# Tuning a nanobody against holo-[acyl-carrier-protein] synthase

The target, holo-[acyl-carrier-protein] synthase from Alphaproteobacteria: MKIFGIGTDIVNINRIHKSIKKNGTRFKHKIFSKNEMKYCDNKKNPRSFYAKRFAAKEAFSKALGTGIRKEVKLKNIEVSNDSSGKPSLNIKGSTLTYLNKKLKNKNYKIYLSLSDDFPWAQATVIISHN

The starting nanobody: DVQLVESGGGLVQPGGSLRLSCAASGFTFSDYEMSWFRQAPGKEREFIGAISSGGGNTYYADSEKGRFTISRDNSKNTLYLQMNSLRPEDTAVYYCAASEIDGLLAWQFADYWGQGTLVTVSS

Here is the predicted structure of the unmutated complex.
């Protein structure tokens, strides 16, 4: 196993909430998948969960290490949760195609850890390959 | 009332330079990531680059090869775009935008948009 990249990001939960409130559903749909919105909106305090999803997307982009790329879309970097609530990343669309190209089609794994301590949310992403 | 007002556009010959400005009011400028976009006739709006709220980080679209420089002056609530070695393909309406959220992916959305300034590059 070799580490391809590591990324971390910290976001202010209040700033994410302010943008969601200001821009409404258009903002949410631009950034978050339907599954992400369903998961976050079912929480008693959705703000921190949205912020963690945004931080995860940023952390993945940093772990990828390529700067700003048009192929790397917010909505294509999806946080999902298993039955125990463990988070993981599901990479879709043009972003998945780009990831496979960067890894030269090697088998890979993406590790995700999330944390929050109001007003901060944090994500760490590790991309490994064979 | 939030306003972003671009200025400095106009006609320039190929190889020339222009400096665009974006004057901001109605929000705390230093709290926002600022960005430049452009839209050529018949094309989708294209990201050029962004500068973090504190000015410490600048990000450029991969397609930009060092001809454009983004800067900001938080004391004047003004964003700048220096464009050098202009080509006819740079002809577009140039927009500034502001986002509450910082980051590498923040270019994919904005909270506020300016009305644009036209840049025409022709001989």
């Amino acid at each position: 196993m070799k580490i391809f990249g590591i990324g971390t990001d910290i976001v202010n939960i209040n700033r994410i909430h302010k943008s969601i409130k200001k821009n409404g559903t258009r903002f949410k749909h631009k950034i978050f998948s339907k599954n992400e919105m369903k998961y976050c909106d079912n929480k008693k305090n959705p703000r921190s969960f949205y912020a963690k999803r945004f931080a995860a997307k940023e952390a993945f982009s940093k772990a990828l290490g390529t700067g700003i790329r048009k192929e790397v879309k917010l909505k294509n970097i999806e946080v999902s949760n298993d039955s125990s609530g463990k988070p993981s990343l599901n990479i879709k669309g043009s972003t998945l195609t780009y990831l496979n190209k960067k890894l030269k089609n090697k088998n890979y794994k993406i590790y995700l850890s999330l944390s929050d301590d109001f007003p901060w949310a944090q994500a760490t992403v590790i991309i490994s390959h064979n | 009332d939030v306003q972003l007002v671009e200025s400095g556009g106009g006609l320039v010959q190929p190889g020339g330079s222009l400096r665009l400005s974006c004057a901001a009011s109605g929000f705390t400028f230093s709290d926002y990531e600022m960005s430049w976009f452009r839209q050529a006739p018949g094309k989708e709006r294209e990201f050029i680059g962004a500068i973090s709220s504190g000015g410490g980080n600048t990000y450029y679209a991969d397609s930009e090869k060092g001809r454009f420089t983004i800067s900001r002056d938080n004391s004047k609530n003004t964003l700048y775009l220096q464009m050098n070695s202009l080509r006819p393909e740079d002809t577009a309406v140039y927009y500034c935008a502001a986002s509450e959220i910082d980051g590498l992916l923040a270019w994919q959305f904005a909270d506020y948009w300016g009305q644009g300034t036209l840049v025409t590059v022709s001989s």

The site is largely helical and rich in basic residues. Target Phe27, Ile31, Phe54 and Leu74 offer a hydrophobic surface near Glu58, and a target loop presents Ile68. The nanobody engages mainly through its third complementarity-determining region, CDR3.

Numbering is sequential along each chain and follows no antibody scheme. Residues belong to the binder unless labelled as the target's. All structures and binding effects here are computed, not measured. Each trial modifies the incumbent, the best design so far.

## Trial 1: I101L/W107F

In CDR3, Ile101 lies against target Ile16, Phe27 and Phe54, and Trp107 against target Ile68 and Lys70. Once I101L/W107F is introduced, the predicted interaction strengthens, and this design becomes the incumbent.

Leu101 keeps the target phenylalanines, Phe107 keeps target Ile68, and Asp111 gains a salt bridge to target Lys22. Leucine may fit the aromatic patch better, but this trial cannot separate the swaps.

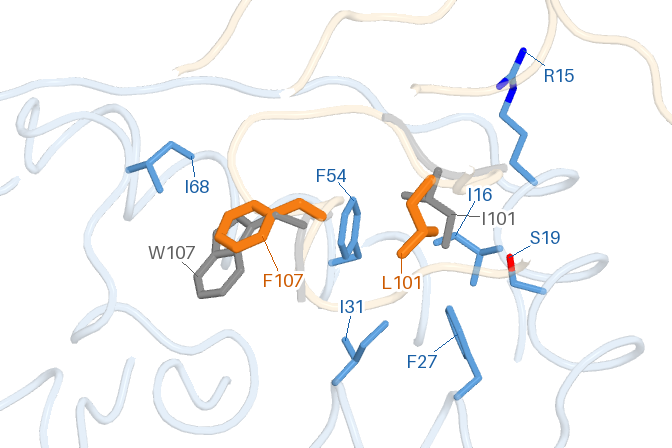
I101L/W107F near target Phe27, Phe54 and Ile68, with old side chains gray, new ones orange and target residues blue. Only one of the repeated predictions is pictured each time, with dashes for its possible hydrogen bonds; the description keeps to bonds found in a majority of the models.

## Trial 2: G103H/A106M

Gly103 and Ala106, both in CDR3, graze target Glu58, and Ala106 also brushes target Phe54. The model reports greatly impaired binding for G103H/A106M.

His103 hydrogen-bonds to target Glu58, while Met106 finds no stable partner. The binder shifts, losing contacts from Asp31, Tyr32 and Phe47, which suggests that the added bulk does not fit the original arrangement.

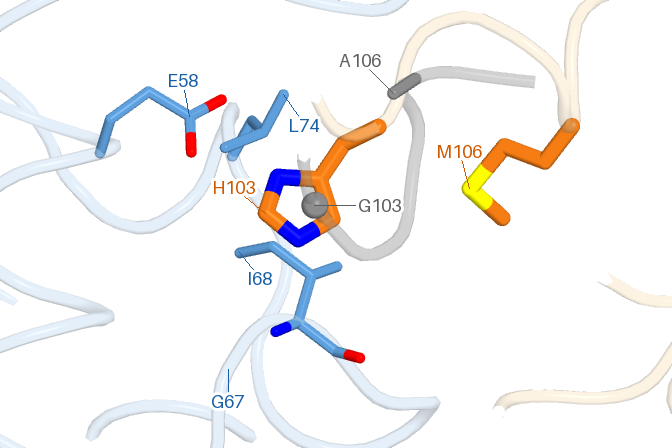
G103H/A106M near target Glu58 and Ile68, with the old binder superimposed on the new pose.

## Trial 3: L101I/G103S/Q108E

Leu101 touches target Phe27 and Phe54, Gly103 skims target Glu58, and Gln108 hydrogen-bonds to the backbone of target Val72 and Leu74. L101I/G103S/Q108E is predicted to be highly detrimental.

No reliable bound arrangement emerges, so new contacts cannot be read. One possible cause is that glutamate lacks glutamine's ability to donate hydrogen bonds.

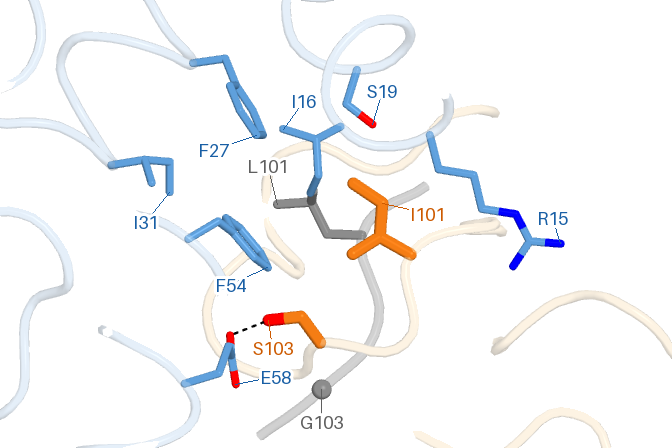
L101I and G103S with target Phe27, Phe54 and Glu58.

## Trial 4: F107W

Phe107 rests on target Ile68. Once F107W restores tryptophan, the modelled interaction strengthens, and the swap is kept.

The larger ring again reaches target Lys70, probably covering the loop better, while Glu100 and Asp111 gain contacts with target Ser19. The incumbent now differs from the start only by I101L, which isolates that swap as favorable.

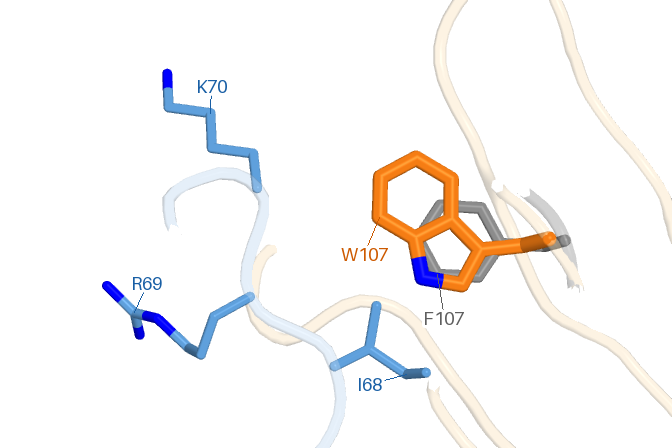
F107W beside target Ile68, Arg69 and Lys70.

## Trial 5: L105N

Leu105 in CDR3 nestles among target Lys57, Glu58, Ser61, Val72 and Leu74, with its backbone hydrogen-bonded to that glutamate. The prediction for L105N is severely impaired binding.

Asn105 adds hydrogen bonds to target Glu58 and Ser61 but packs less extensively. These bonds probably cannot repay the cost of stripping water from an amide and losing hydrophobic contact.

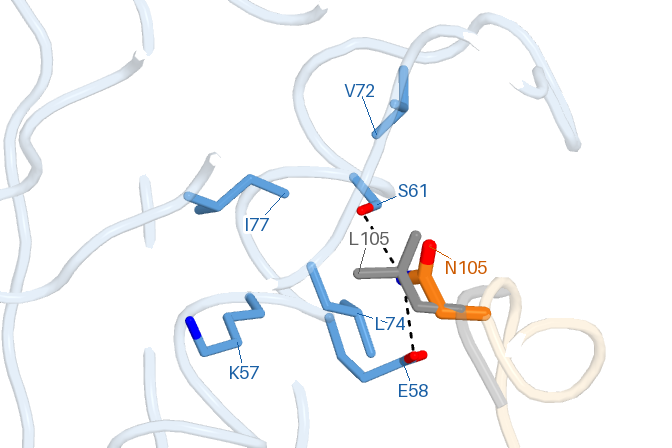
L105N among target Lys57, Glu58, Ser61 and Leu74.

## Trial 6: S53N

Ser53 in CDR2 makes only glancing contact with target Arg15. Relative to the incumbent, S53N is expected to be very harmful to binding.

Asn53 has no lasting target contact. Elsewhere, Phe109 loses target Arg26 and Lys30, while Leu101 gains target Ile16. The contacts do not explain so large an effect.

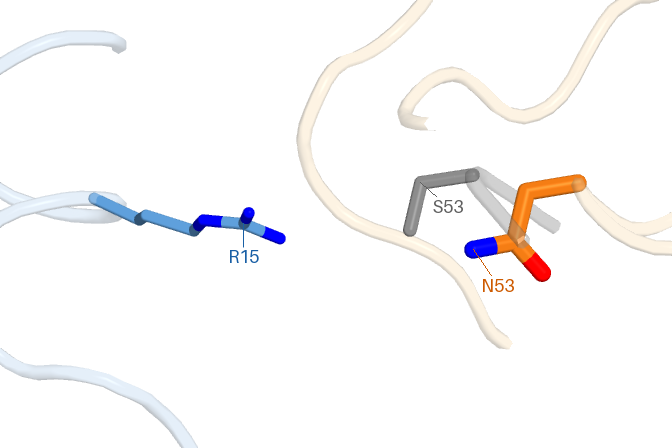
S53N with target Arg15.

## Trial 7: Y32F/G103A/L105I

Tyr32 in CDR1 hydrogen-bonds to target Lys22, Gly103 borders target Glu58, and Leu105 occupies the pocket by target Leu74. Once Y32F/G103A/L105I is introduced, the predicted interaction weakens sharply.

The binder cannot be placed with confidence. The missing hydroxyl, the added methyl or isoleucine's branching near the backbone could each contribute.

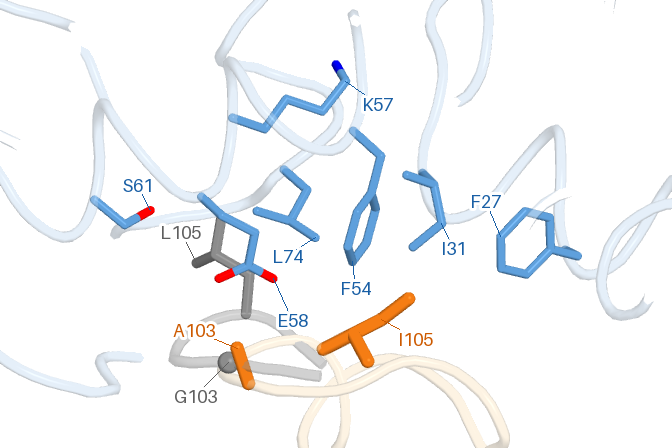
L105I and G103A with target Glu58, Ser61 and Leu74.

## Trial 8: E100Q/L101V/L104H

In CDR3, Glu100 forms salt bridges with target Lys18 and Lys22, Leu101 meets the aromatic patch, and Leu104 lies along target Ser61, Lys62, Gly67 and Ile68. The model gives impaired binding for E100Q/L101V/L104H.

Gln100 loses the salt bridges, Val101 no longer reaches target Phe27 or Ile31, and His104 adds a hydrogen bond to target Ser61. The losses plausibly outweigh the gains, though no swap is isolated.

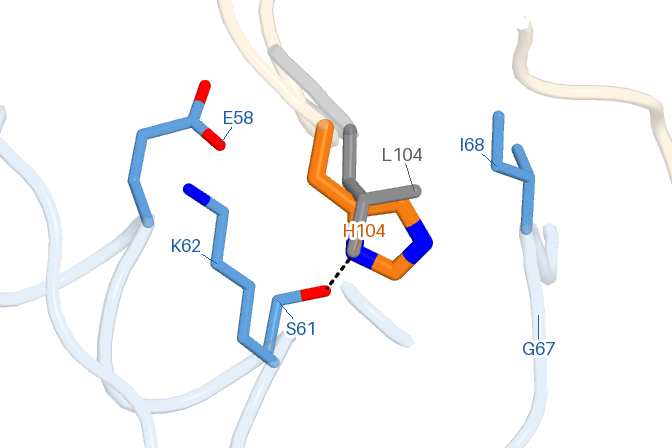
L104H near target Ser61, Lys62 and Ile68.

## Trial 9: Y59S/G103K/A110D

Tyr59 in CDR2 leans on target Ile68, while Gly103 and Ala110 lightly touch target Glu58 and Arg26, respectively. Y59S/G103K/A110D is predicted to be strongly detrimental.

No dependable complex results. Although the new charges look complementary to their neighbors, crowding at position 103 or loss of the tyrosine ring may matter more.

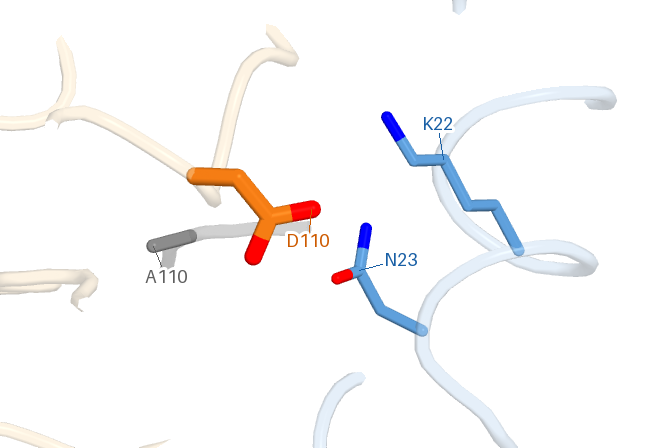
A110D with target Lys22 and Asn23.

## Trial 10: D102N

Asp102 in CDR3 sits just within reach of target Arg15, Phe54 and Glu58. Once D102N is introduced, the computed interaction weakens greatly.

Asn102 no longer brushes target Arg15, and Glu100, Leu104 and Phe109 lose some packing. Since the side chains are similar in size, the negative charge may matter, either for attraction to this basic site or for the loop's shape.

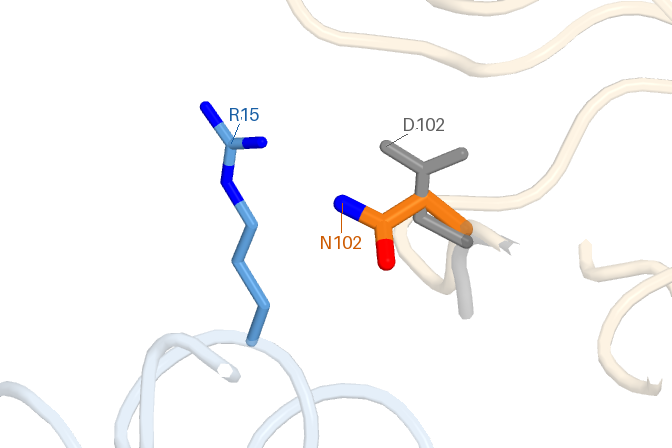
D102N with target Arg15.

## Trial 11: L105F/F109Y

Leu105 sits in its pocket, and Phe109 in CDR3 contacts target Asn23, Arg26, Phe27, Lys30 and Ile31. Modelling L105F/F109Y gives much poorer binding.

The binder's placement becomes uncertain. Both swaps enlarge well-surrounded side chains, so one or both may exceed the available room.

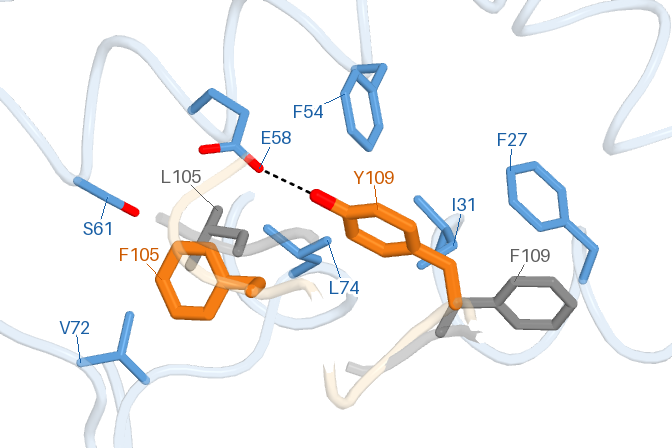
L105F/F109Y among target Phe27, Ile31, Glu58 and Leu74.

## Trial 12: D31S

Asp31 in CDR1 hydrogen-bonds through its backbone to target Arg15. D31S is expected to be detrimental to binding.

Ser31 preserves that bond, but Glu100 loses target Ser19 and Asp111 loses its salt bridge to target Lys22. Removing an acid probably reduces attraction to this basic helix.

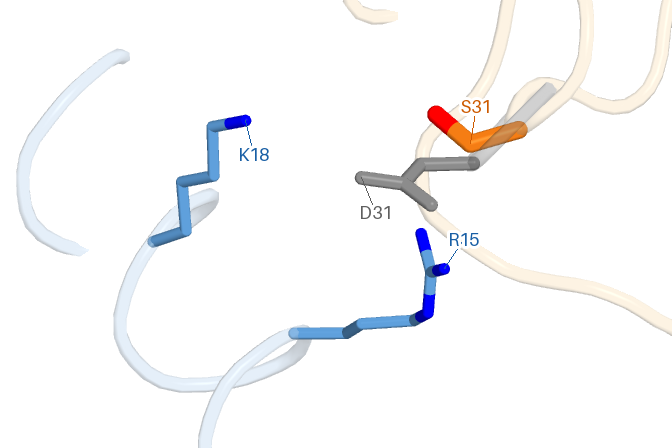
D31S near target Arg15 and Lys18.

## Trial 13: Y32N/L101W/Y112W

Tyr32 and CDR3's Tyr112 hydrogen-bond to target Lys22, while Leu101 contacts target Phe27, Ile31 and Phe54. Once Y32N/L101W/Y112W is introduced, the predicted interaction becomes far weaker.

There is no trustworthy pose to inspect. Tryptophan may be too large at position 101, and replacing the tyrosines may sacrifice their hydrogen bonds.

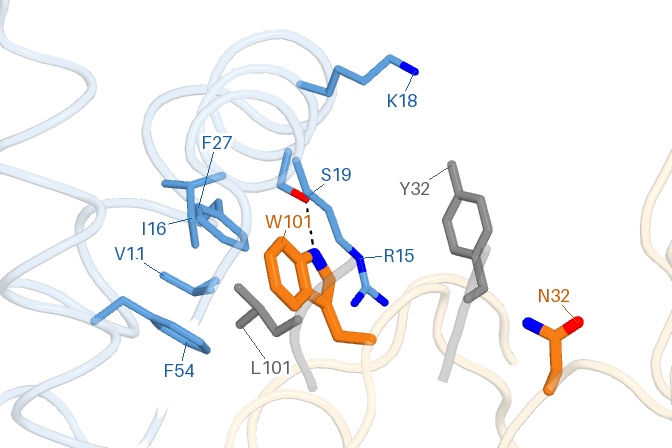
L101W and Y32N with target Arg15, Phe27 and Phe54.

## Trial 14: E33L/G54S/S99T

Glu33 in CDR1, Gly54 in CDR2 and Ser99 in CDR3 make no persistent contact with the target. The model reports improved binding for E33L/G54S/S99T, and all three swaps are carried forward.

The new residues also stay off the target. However, Asp31 now packs against target Arg15 and the Ala110 backbone hydrogen-bonds to target Arg26, while contacts with target Ser19 disappear. An indirect effect on loop shape is plausible, but no single swap can be credited.

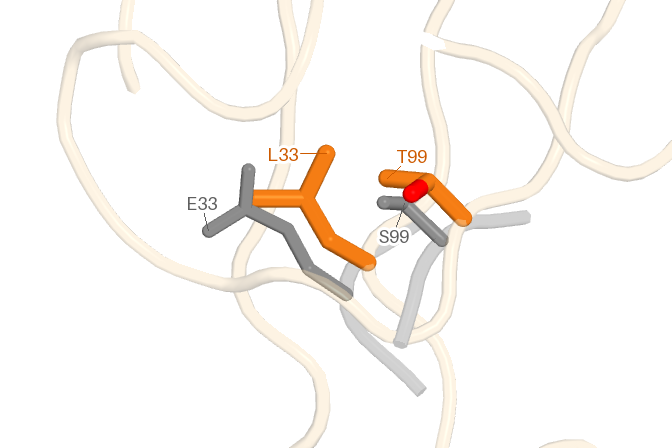
E33L and S99T, with no target residue near enough to draw.

## Trial 15: L101F

Leu101 now rests against target Phe27 and Phe54. Relative to the incumbent, L101F is predicted to be detrimental.

Phe101 additionally reaches target Ile16 and Ser19. Target Arg15 gains a salt bridge with Asp102 but loses those with Asp31 and Glu100. The larger ring may buy its packing at the expense of this charged network.

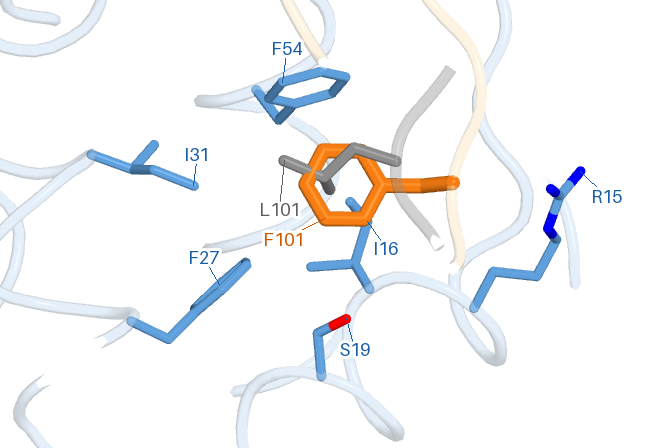
L101F among target Arg15, Ile16, Phe27 and Phe54.

## Trial 16: D102S/G103Y

Asp102 grazes target Phe54 and Glu58, and Gly103 grazes the same glutamate. The prediction for D102S/G103Y is greatly impaired binding.

Ser102 hydrogen-bonds to target Glu58, while Tyr103 scarcely reaches target Ile68, and Asp31 loses its salt bridge to target Arg15. Lost charge at position 102, added bulk at 103, or both could be responsible.

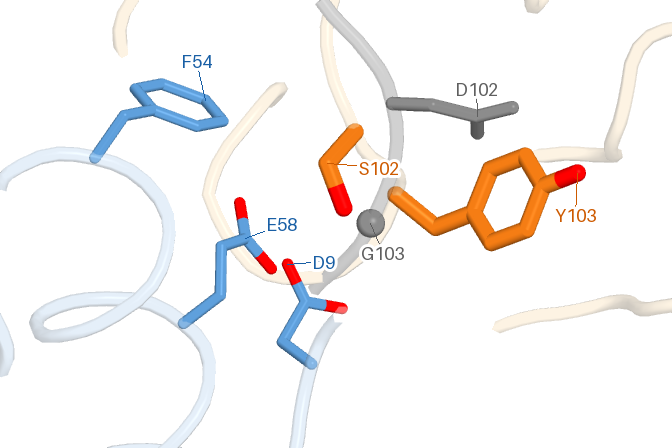
D102S/G103Y with target Asp9, Phe54 and Glu58.

## What the predictions favor

The best design comes from trial 14 and carries E33L/G54S/S99T/I101L. It is predicted to bind far better than the start, with moderate confidence in the modelled interface.

Its sequence: DVQLVESGGGLVQPGGSLRLSCAASGFTFSDYLMSWFRQAPGKEREFIGAISSSGGNTYYADSEKGRFTISRDNSKNTLYLQMNSLRPEDTAVYYCAATELDGLLAWQFADYWGQGTLVTVSS

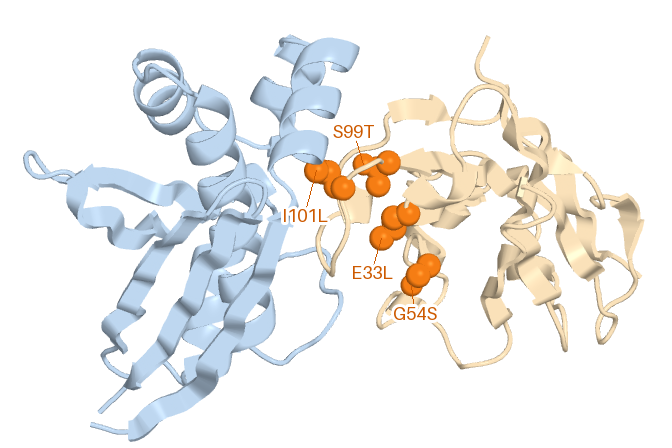
The final complex, with the target pale blue, the binder pale orange and side chains that differ from the start as orange spheres.

The predictions favor a closely fitted hydrophobic CDR3. Leucine at 101 suits target Phe27 and Phe54 better than isoleucine or phenylalanine. Leucine at 105 is preferred to asparagine, and tryptophan at 107 to phenylalanine against target Ile68. Phe109 covers target Phe27 and Ile31, the backbones of Leu104 and Leu105 hydrogen-bond to target Glu58, and Gln108 bonds to the target's backbone.

Around this core, they favor acidic residues. Asp31, Glu100 and Asp111 pair with target Arg15 or Lys22, and Asp102 matters despite little direct contact.

They disfavor neutralizing Asp31 or Asp102, enlarging Leu101, and placing asparagine at 53. Gly103 is also safest kept: every design replacing it fares far worse, although each carries other swaps. At this site, added hydrogen bonds or packing do not appear to compensate for poorer fit or lost charge.